User: The target is a B30.2/SPRY domain-containing protein from Cyprinidae.

Target sequence: HDNQRLLQSSVFTAPVTLDPDTASNKLQVSEDYTSVEYVEEKLHVSDNPKRLQEGVLASQGFSSGVHCWDVEVGDSNNWTLGVMGEMVNRKKLCKMDPKNRFWCFRNVDGKYKKGTKPISDFDSNERPNVIRLQLDFDKGELRFIEPFRNSSLCTYTGGFPERVFPYFNTGDPDSPLSLFPANKQNI

Starting nanobody, numbered sequentially along the chain: EVQLVESGGGLVQPGGSLRLSCAASGVTPGTYARGWFRQAPGKGREFVATHFELDGEDRTNYADSVKGRFTISRDNAGNSVYLQMNSLRAEDTAVYYCLFIDYDDDDPDTSYRYWGQGTQVTVSS

Here is the predicted structure of the unmutated complex.
């Protein structure tokens, strides 16, 4: 039902690329800005105002329109995906919820969460390897979708009070997170 | 239910100023983000400015296109939010909408968004 509509959608997908200046000193961003991996020893990076304590942002921030990006999470049991508000204090850890300007879907030790609350367990044989994020800023909606089955994983509907940036974090040194562009034809 | 009414729009020359007001009713105690979006003809609503509390501190955020020209503020009770618009340009012409987002302290992953009806701002010589 929704697969055909998504494939026929005129969803505008801007390229999403990672901003290494925002990456925590435990995250190595690839040279083409499309993947990030957790490293156990701190990287020797400058402590600039943009750098997060945990995670990494895309270079692109959004304050209007519809945007879509796909993330390969593979077999990792430790990741967070979503959007982060522009005004978040990047030098301070907080709960990953909309009150703190995070709108996230997470895998924490194999358990899926919407922000801070667990959601129904997935069958381990049907766990998502790729997650599609669809942001409709004007409707105030962020959807997390398994794109091959077109299955809704979770949805935020409460709106965004500010510009948001795609947000990524991983704590699994064996499984990087990889971006690839959404394709109108592929899912 | 929260209801929002904007006022203060009008016709102004380039370089001029306007002050928008948004009065809220039905506001219960809670954590809110308050702000302004705008919509030019044929375009979607775009972010302009917000005021909110984060980590116990007041924060403001502005779209790049309005930084230094617009200032958001609120009254002490939080029932009104204002947008002082200075150095107006033709591209600021739009319907300006007030926005409140209510964060539910009992369910921190849920929030509710309220819009006003809008007030027209036209910048033309």
């Amino acid at each position: 039902h929704d697969n055909q509509r998504l494939l026929q959608s005129s969803v505008f997908t801007a390229p999403v690329t990672l901003d290494p200046d925002t990456a925590s000193n435990k995250l190595q961003v690839s040279e083409d800005y499309t993947s990030v991996e957790y490293v156990e020893e701190k990287l020797h990076v400058s402590d600039n105002p943009k750098r997060l304590q945990e995670g990494v942002l895309a270079s692109q921030g959004f304050s209007s329109g519809v945007h879509c990006w796909d993330v390969e999470v593979g077999d990792s049991n430790n990741w967070t995906l979503g959007v982060m508000g522009e005004m978040v204090n990047r030098k301070k850890l907080c709960k990953m919820d909309p009150k703190n300007r995070f709108w996230c879907f997470r895998n924490v030790d194999g358990k899926y969460k919407k922000g801070t609350k667990p959601i129904s367990d997935f069958d381990s044989n049907e766990r998502p390897n790729v997650i599609r994020l669809q942001l409709d800023f004007d409707k105030g909606e962020l959807r997390f979708i398994e794109p091959f089955r077109n299955s809704s994983l979770c949805t935020y509907t409460g709106g965004f009070p500010e510009r948001v940036f795609p947000y990524f974090n991983t704590g699994d040194p064996d499984s990087p997170l990889s971006l690839f562009p959404a394709n109108k034809q592929n899912i | 239910e929260v209801q929002l009414v904007e006022s203060g729009g009008g016709l102004v020359q380039p370089g001029g100023s306007l002050r928008l007001s948004c009065a809220a009713s039905g506001v219960t105690p809670g954590t809110y983000a308050r702000g302004w979006f705008r919509q030019a003809p044929g375009k979607g609503r775009e972010f302009v400015a917000t005021h909110f509390e984060l980590d116990g501190e007041d924060r403001t955020n502005y779209a790049d296109s309005v930084k230094g020209r617009f200032t958001i503020s609120r009254d002490n009770a939080g029932n009104s939010v204002y947008l002082q618009m200075n150095s107006l340009r033709a591209e600021d012409t739009a319907v300006y909408y007030c926005l409140f987002i209510d964060y539910d302290d009992d369910d921190p992953d849920t929030s509710y968004r309220y819009w006003g009806q809008g007030t027209q701002v036209t910048v033309s010589s």

All structures and outcomes here are computed predictions, not laboratory measurements.

What happens with I101→P and S111→R, both in the binder's CDR3?

Advisor: Predicted affinity falls sharply. I101 packs against target F160 and P161, while S111 only grazes target G158. With both substitutions the binder has no reliably modelled position. Proline may distort the loop, or arginine may crowd the interface, but this step cannot separate them.

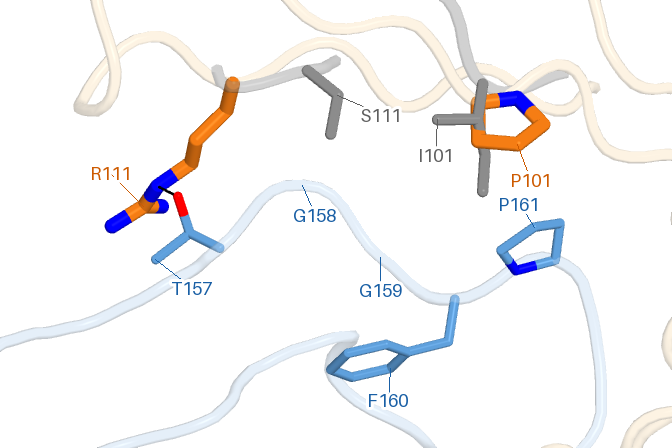
I101→P and S111→R near target G158, F160 and P161, with old side chains gray, new ones orange and target residues blue. Dashes in these pictures mark polar contacts in a single prediction; the text counts only contacts that most of the models share.

User: And F52→L, in CDR2?

Advisor: Predicted binding is stronger, and this becomes the parent sequence. Phenylalanine touches target M87, R101 and E162, whereas leucine keeps only R101. Binder I101 gains packing on target G159, but several other contacts disappear, including binder Y103's hydrogen bond to target R101. The contacts do not readily explain the gain.

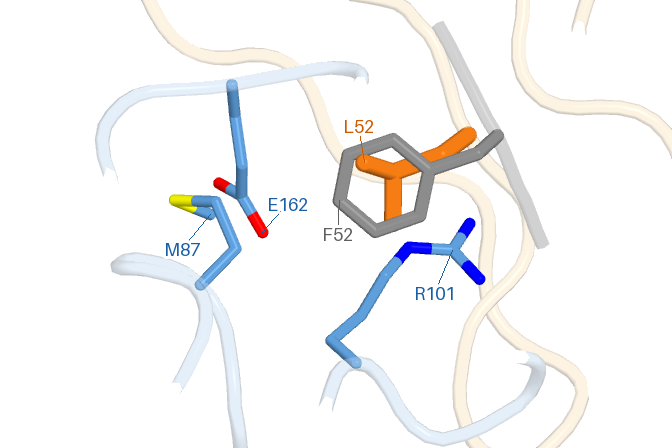
F52→L beside target M87, R101 and E162.

User: What about P108→S with S111→H, in CDR3?

Advisor: This is expected to be a much weaker binder. P108 rests on target D97 and S111 skims target G158, but the variant has no dependable placement. Losing proline may loosen the loop, or position 111 may lack room for a larger residue.

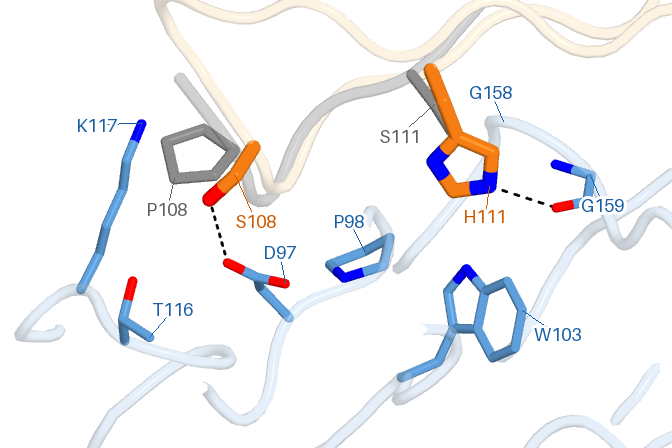
P108→S and S111→H near target D97 and G158.

User: How do D55→N in CDR2 and R113→K in CDR3 fare?

Advisor: Predicted affinity is lower. Neutral asparagine gives up D55's salt bridge to target K92. At 113, lysine keeps a hydrogen bond to the target backbone at K139, trades the one at D138 for T157, and packs on G158 instead of K139. The lost charge pair is a plausible cause, though it is not isolated.

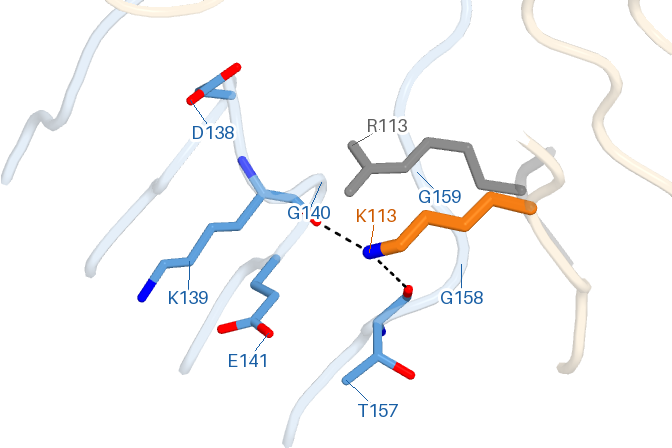
R113→K near target D138, K139, T157 and G158.

User: What comes of L52→M in CDR2 with L99→H in CDR3?

Advisor: Predicted affinity rises, and both are carried forward. Leucine at 52 touches only target R101, while the longer, flexible methionine also reaches M87 and E162. Position 99 just brushes target F160 and P161 either way. Binder F47 adds packing on target F137, binder L54 on target M87, and binder E53's backbone bonds to target R101. A better CDR2 fit may be responsible, but histidine could also contribute.

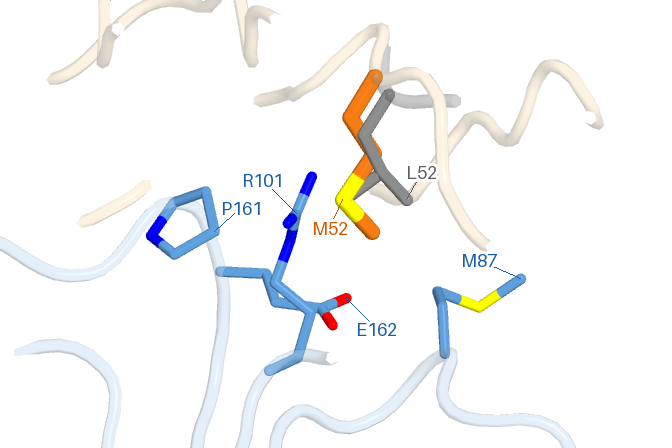
L52→M beside target M87, R101 and E162.

User: And T50→R, in CDR2?

Advisor: Predicted binding is far weaker. Threonine hydrogen bonds to the backbone of target P161, and with arginine no convincing complex emerges. A long, charged side chain probably cannot fit where this small one sits.

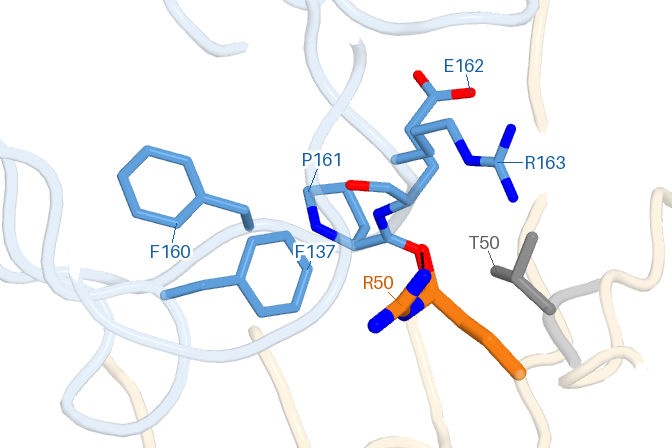
T50→R near target F160, P161 and E162.

User: What does T50→N do at the same position?

Advisor: Predicted affinity drops steeply. Asparagine keeps the bond to target P161's backbone, but binder T31, E53 and L54 lose their contacts with target K99, R101 and N100, respectively. The hydrogen bond alone seems insufficient, and threonine's compact shape may help seat the surrounding loops.

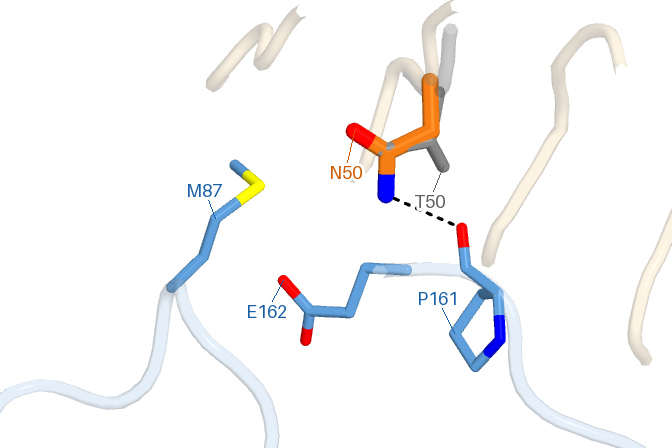
T50→N beside target M87, P161 and E162.

User: How about T31→W in CDR1 with R113→W in CDR3?

Advisor: The pair is expected to make a much weaker binder. W31 loses threonine's packing on target K99. W113 lies across target G158, G159 and F160 and bonds to G158's backbone, but gives up arginine's bonds at D138 and K139. Despite some new packing elsewhere, binder A33, E53 and L54 also lose contacts, suggesting that one or both large rings shift the binder.

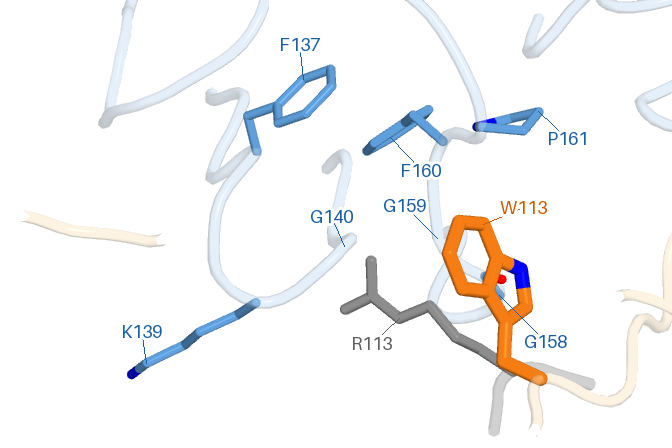
R113→W near target K139, G158, G159 and F160.

User: What follows from T50→I in CDR2 and Y112→F in CDR3?

Advisor: Predicted affinity is much lower. Isoleucine packs on target P161 but has no hydroxyl to bond to its backbone. Position 112 remains in marginal contact with target G158. In the binder's framework, F47 loses its packing on target P161, and N61 its hydrogen bond to target E162. The other variants at 50 make isoleucine the likelier cause, without proving it.

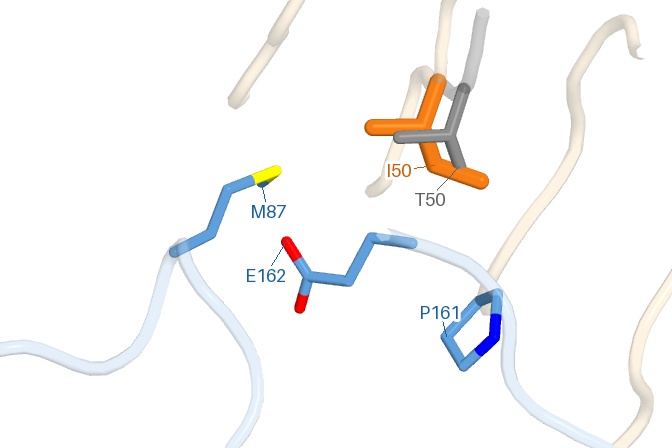
T50→I beside target M87, P161 and E162.

User: And E53→D in CDR2 with P108→F in CDR3?

Advisor: Predicted binding weakens greatly. D53 lacks E53's backbone bond to target R101. Phenylalanine extends proline's contact with target D97 to T116 and K117, but neighbouring binder D109 loses its packing on target G115 and its bond to T116's backbone. Binder N61 also lets go of target E162. The ring may gain contact at its neighbour's expense.

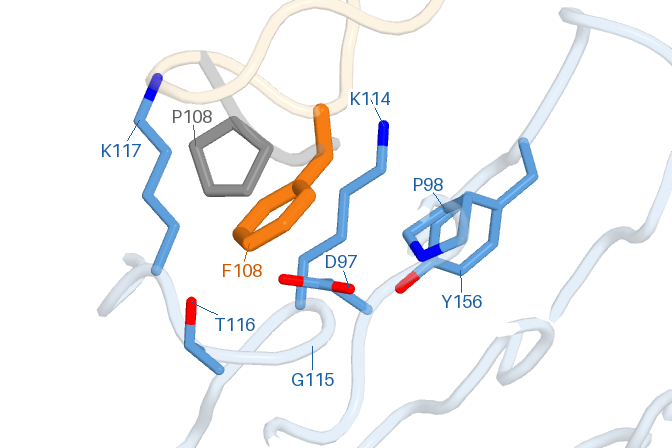
P108→F near target D97, T116 and K117, with the old binder laid onto the new pose.

User: What about P108→Y and D109→S, in CDR3?

Advisor: There is a large fall in predicted affinity. Tyrosine packs on target K117 instead of D97. D109 hydrogen bonds to both the side chain and backbone of target T116 and packs on G115 and K117, while the shorter, neutral serine only skims this patch. Binder M52 also loses target M87. Losing D109's bonds probably matters, although replacing proline may too.

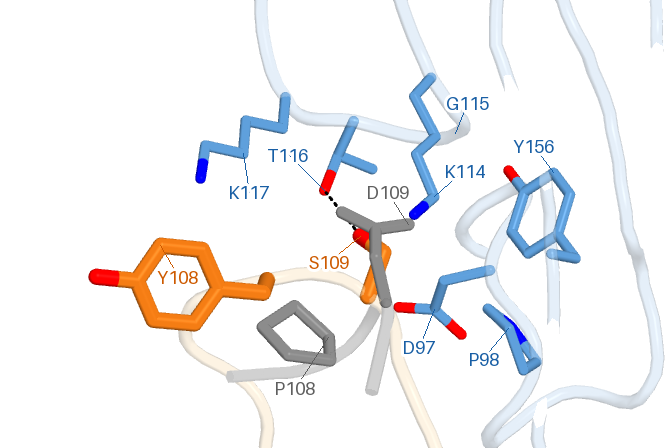
D109→S and P108→Y near target D97, G115, T116 and K117.

User: How does D106→E, in CDR3, compare?

Advisor: Predicted affinity is essentially unchanged, so the parent sequence stays. Neither residue makes a lasting target contact, and the substitution preserves the charge.

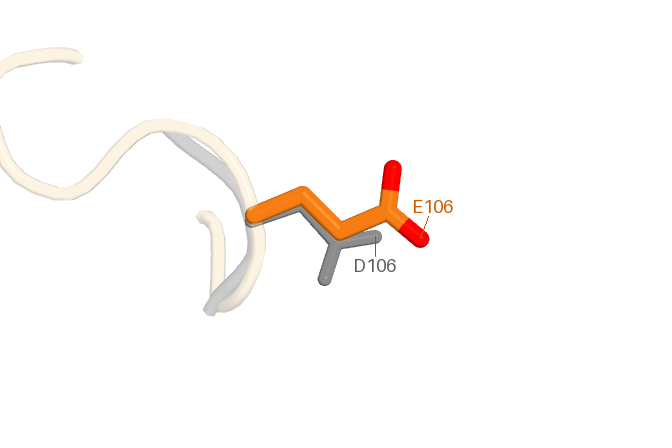
D106→E, with no target residue close enough to be drawn.

User: And Y112→N with R113→Q, in CDR3?

Advisor: This is expected to be a stronger binder, and it becomes the parent sequence. Position 112 still only grazes target G158. Glutamine keeps the bond to target K139's backbone, exchanges D138 for T157, and packs on G158 as well as G159. Lysine made similar bonds in a variant that ranked lower, so these alone may not explain the gain. A neutral amide might suit the site near target K139, but N112 may share the credit.

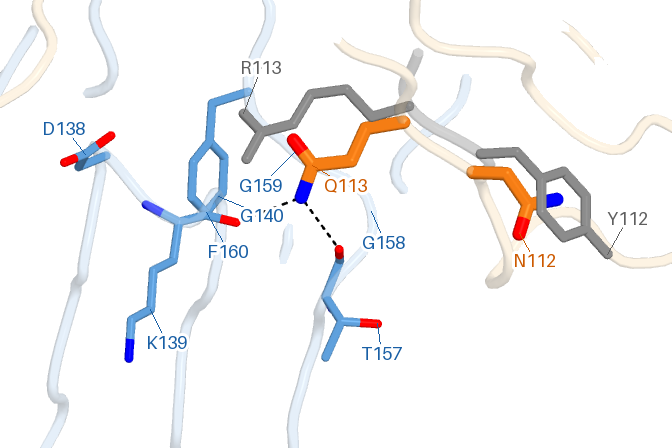
R113→Q and Y112→N near target K139, T157, G158 and G159.

User: What does Y103→F do in CDR3?

Advisor: Predicted binding stays about the same, and tyrosine is retained. Both rings pack on target P98, K99 and R101, so the hydroxyl appears dispensable.

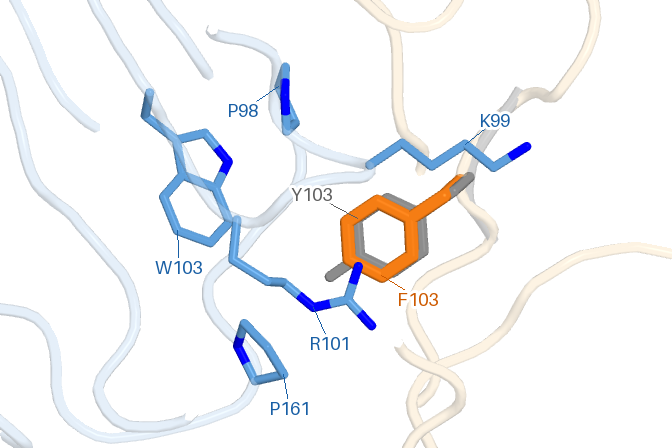
Y103→F beside target P98, K99 and R101.

User: And Y103→F together with N112→D?

Advisor: Predicted affinity holds level, leaving the parent sequence in place. F103 keeps the same three target partners, and D112, like asparagine, hardly meets target G158. This peripheral position seems to tolerate a negative charge.

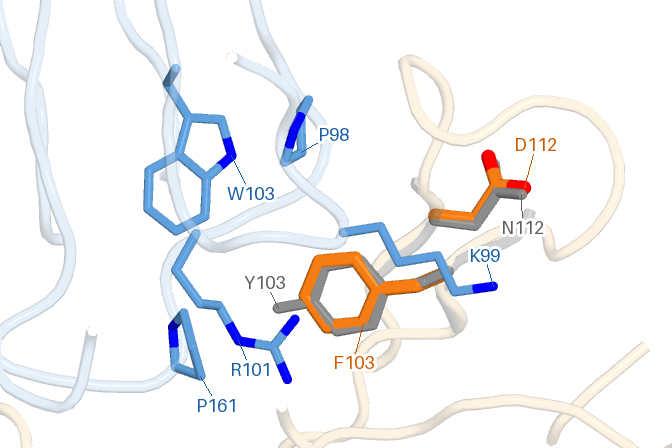
Y103→F and N112→D, with target P98, K99 and R101.

User: What happens with L54→K in CDR2 and Q113→R in CDR3?

Advisor: Predicted binding is much weaker. Leucine packs on target M87, N100 and R101, whereas lysine only hydrogen bonds to N100. Arginine keeps target K139 and G159 but loses T157 and G158. Binder S111 gains a bond to target G158's backbone, while binder M52, E53 and Y103 all lose contacts. Since earlier parent sequences carried R113, a positive charge near target R101 may be the larger problem, though neither substitution is isolated.

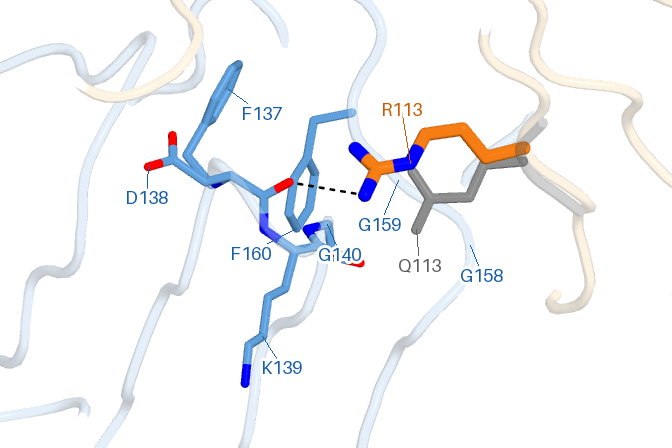
Q113→R near target K139, G158 and G159.

User: How about M52→Y in CDR2 with D105→S in CDR3?

Advisor: Predicted affinity hardly moves, and neither is kept. Tyrosine loses methionine's contact with target M87, but packs on R101, P161 and E162 and hydrogen bonds to E162. Serine gives up D105's salt bridge to target K99. Binder T50 gains packing on target P161, while binder E53 and L54 lose contacts. Gains and losses may cancel.

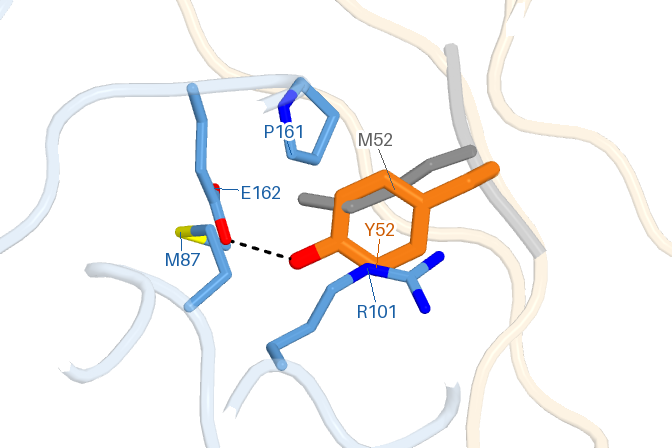
M52→Y beside target M87, R101, P161 and E162.

User: Which design is best overall?

Advisor: The one carrying F52→M, L99→H, Y112→N and R113→Q. Its predicted affinity is far higher than that of the starting nanobody, and its interface is confidently modelled.

Final sequence: EVQLVESGGGLVQPGGSLRLSCAASGVTPGTYARGWFRQAPGKGREFVATHMELDGEDRTNYADSVKGRFTISRDNAGNSVYLQMNSLRAEDTAVYYCHFIDYDDDDPDTSNQYWGQGTQVTVSS

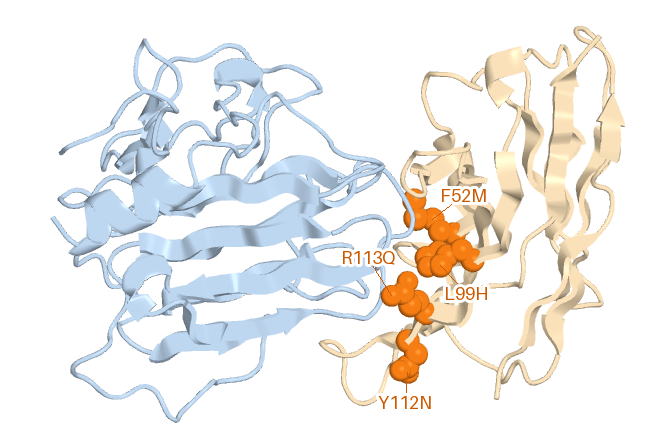
The whole final complex, with the target pale blue, the binder pale orange and the side chains that differ from the start as orange spheres.

User: What does this target want from a binder?

Advisor: The predictions favor nonpolar cover for the target's F137 and G159 to P161, supplied by binder A33, F37, F47 and I101. Around target M87, N100, R101 and E162, they favor methionine at binder 52, with tyrosine a possible alternative, and leucine at 54. Binder 50 does best as threonine, which is small and can hydrogen bond. Binder 103 takes either tyrosine or phenylalanine against target P98, K99 and R101.

Polar contacts surround this packing. Binder D109 bonds to target T116, binder Q113 to the target backbone at K139 and T157, and binder N61 to target E86 and E162. Binder D64, D105 and D107 pair with target R163, K99 and K117, respectively. Binder 106 and 112 appear tolerant of the similar residues tried.

The clearest substitutions to avoid in the binder are arginine and asparagine at 50. Evidence from paired substitutions also argues against replacing P108, D109 or D55, and against isoleucine at 50, aspartate at 53, lysine at 54, proline at 101, larger residues at 111 and tryptophan at 31 or 113.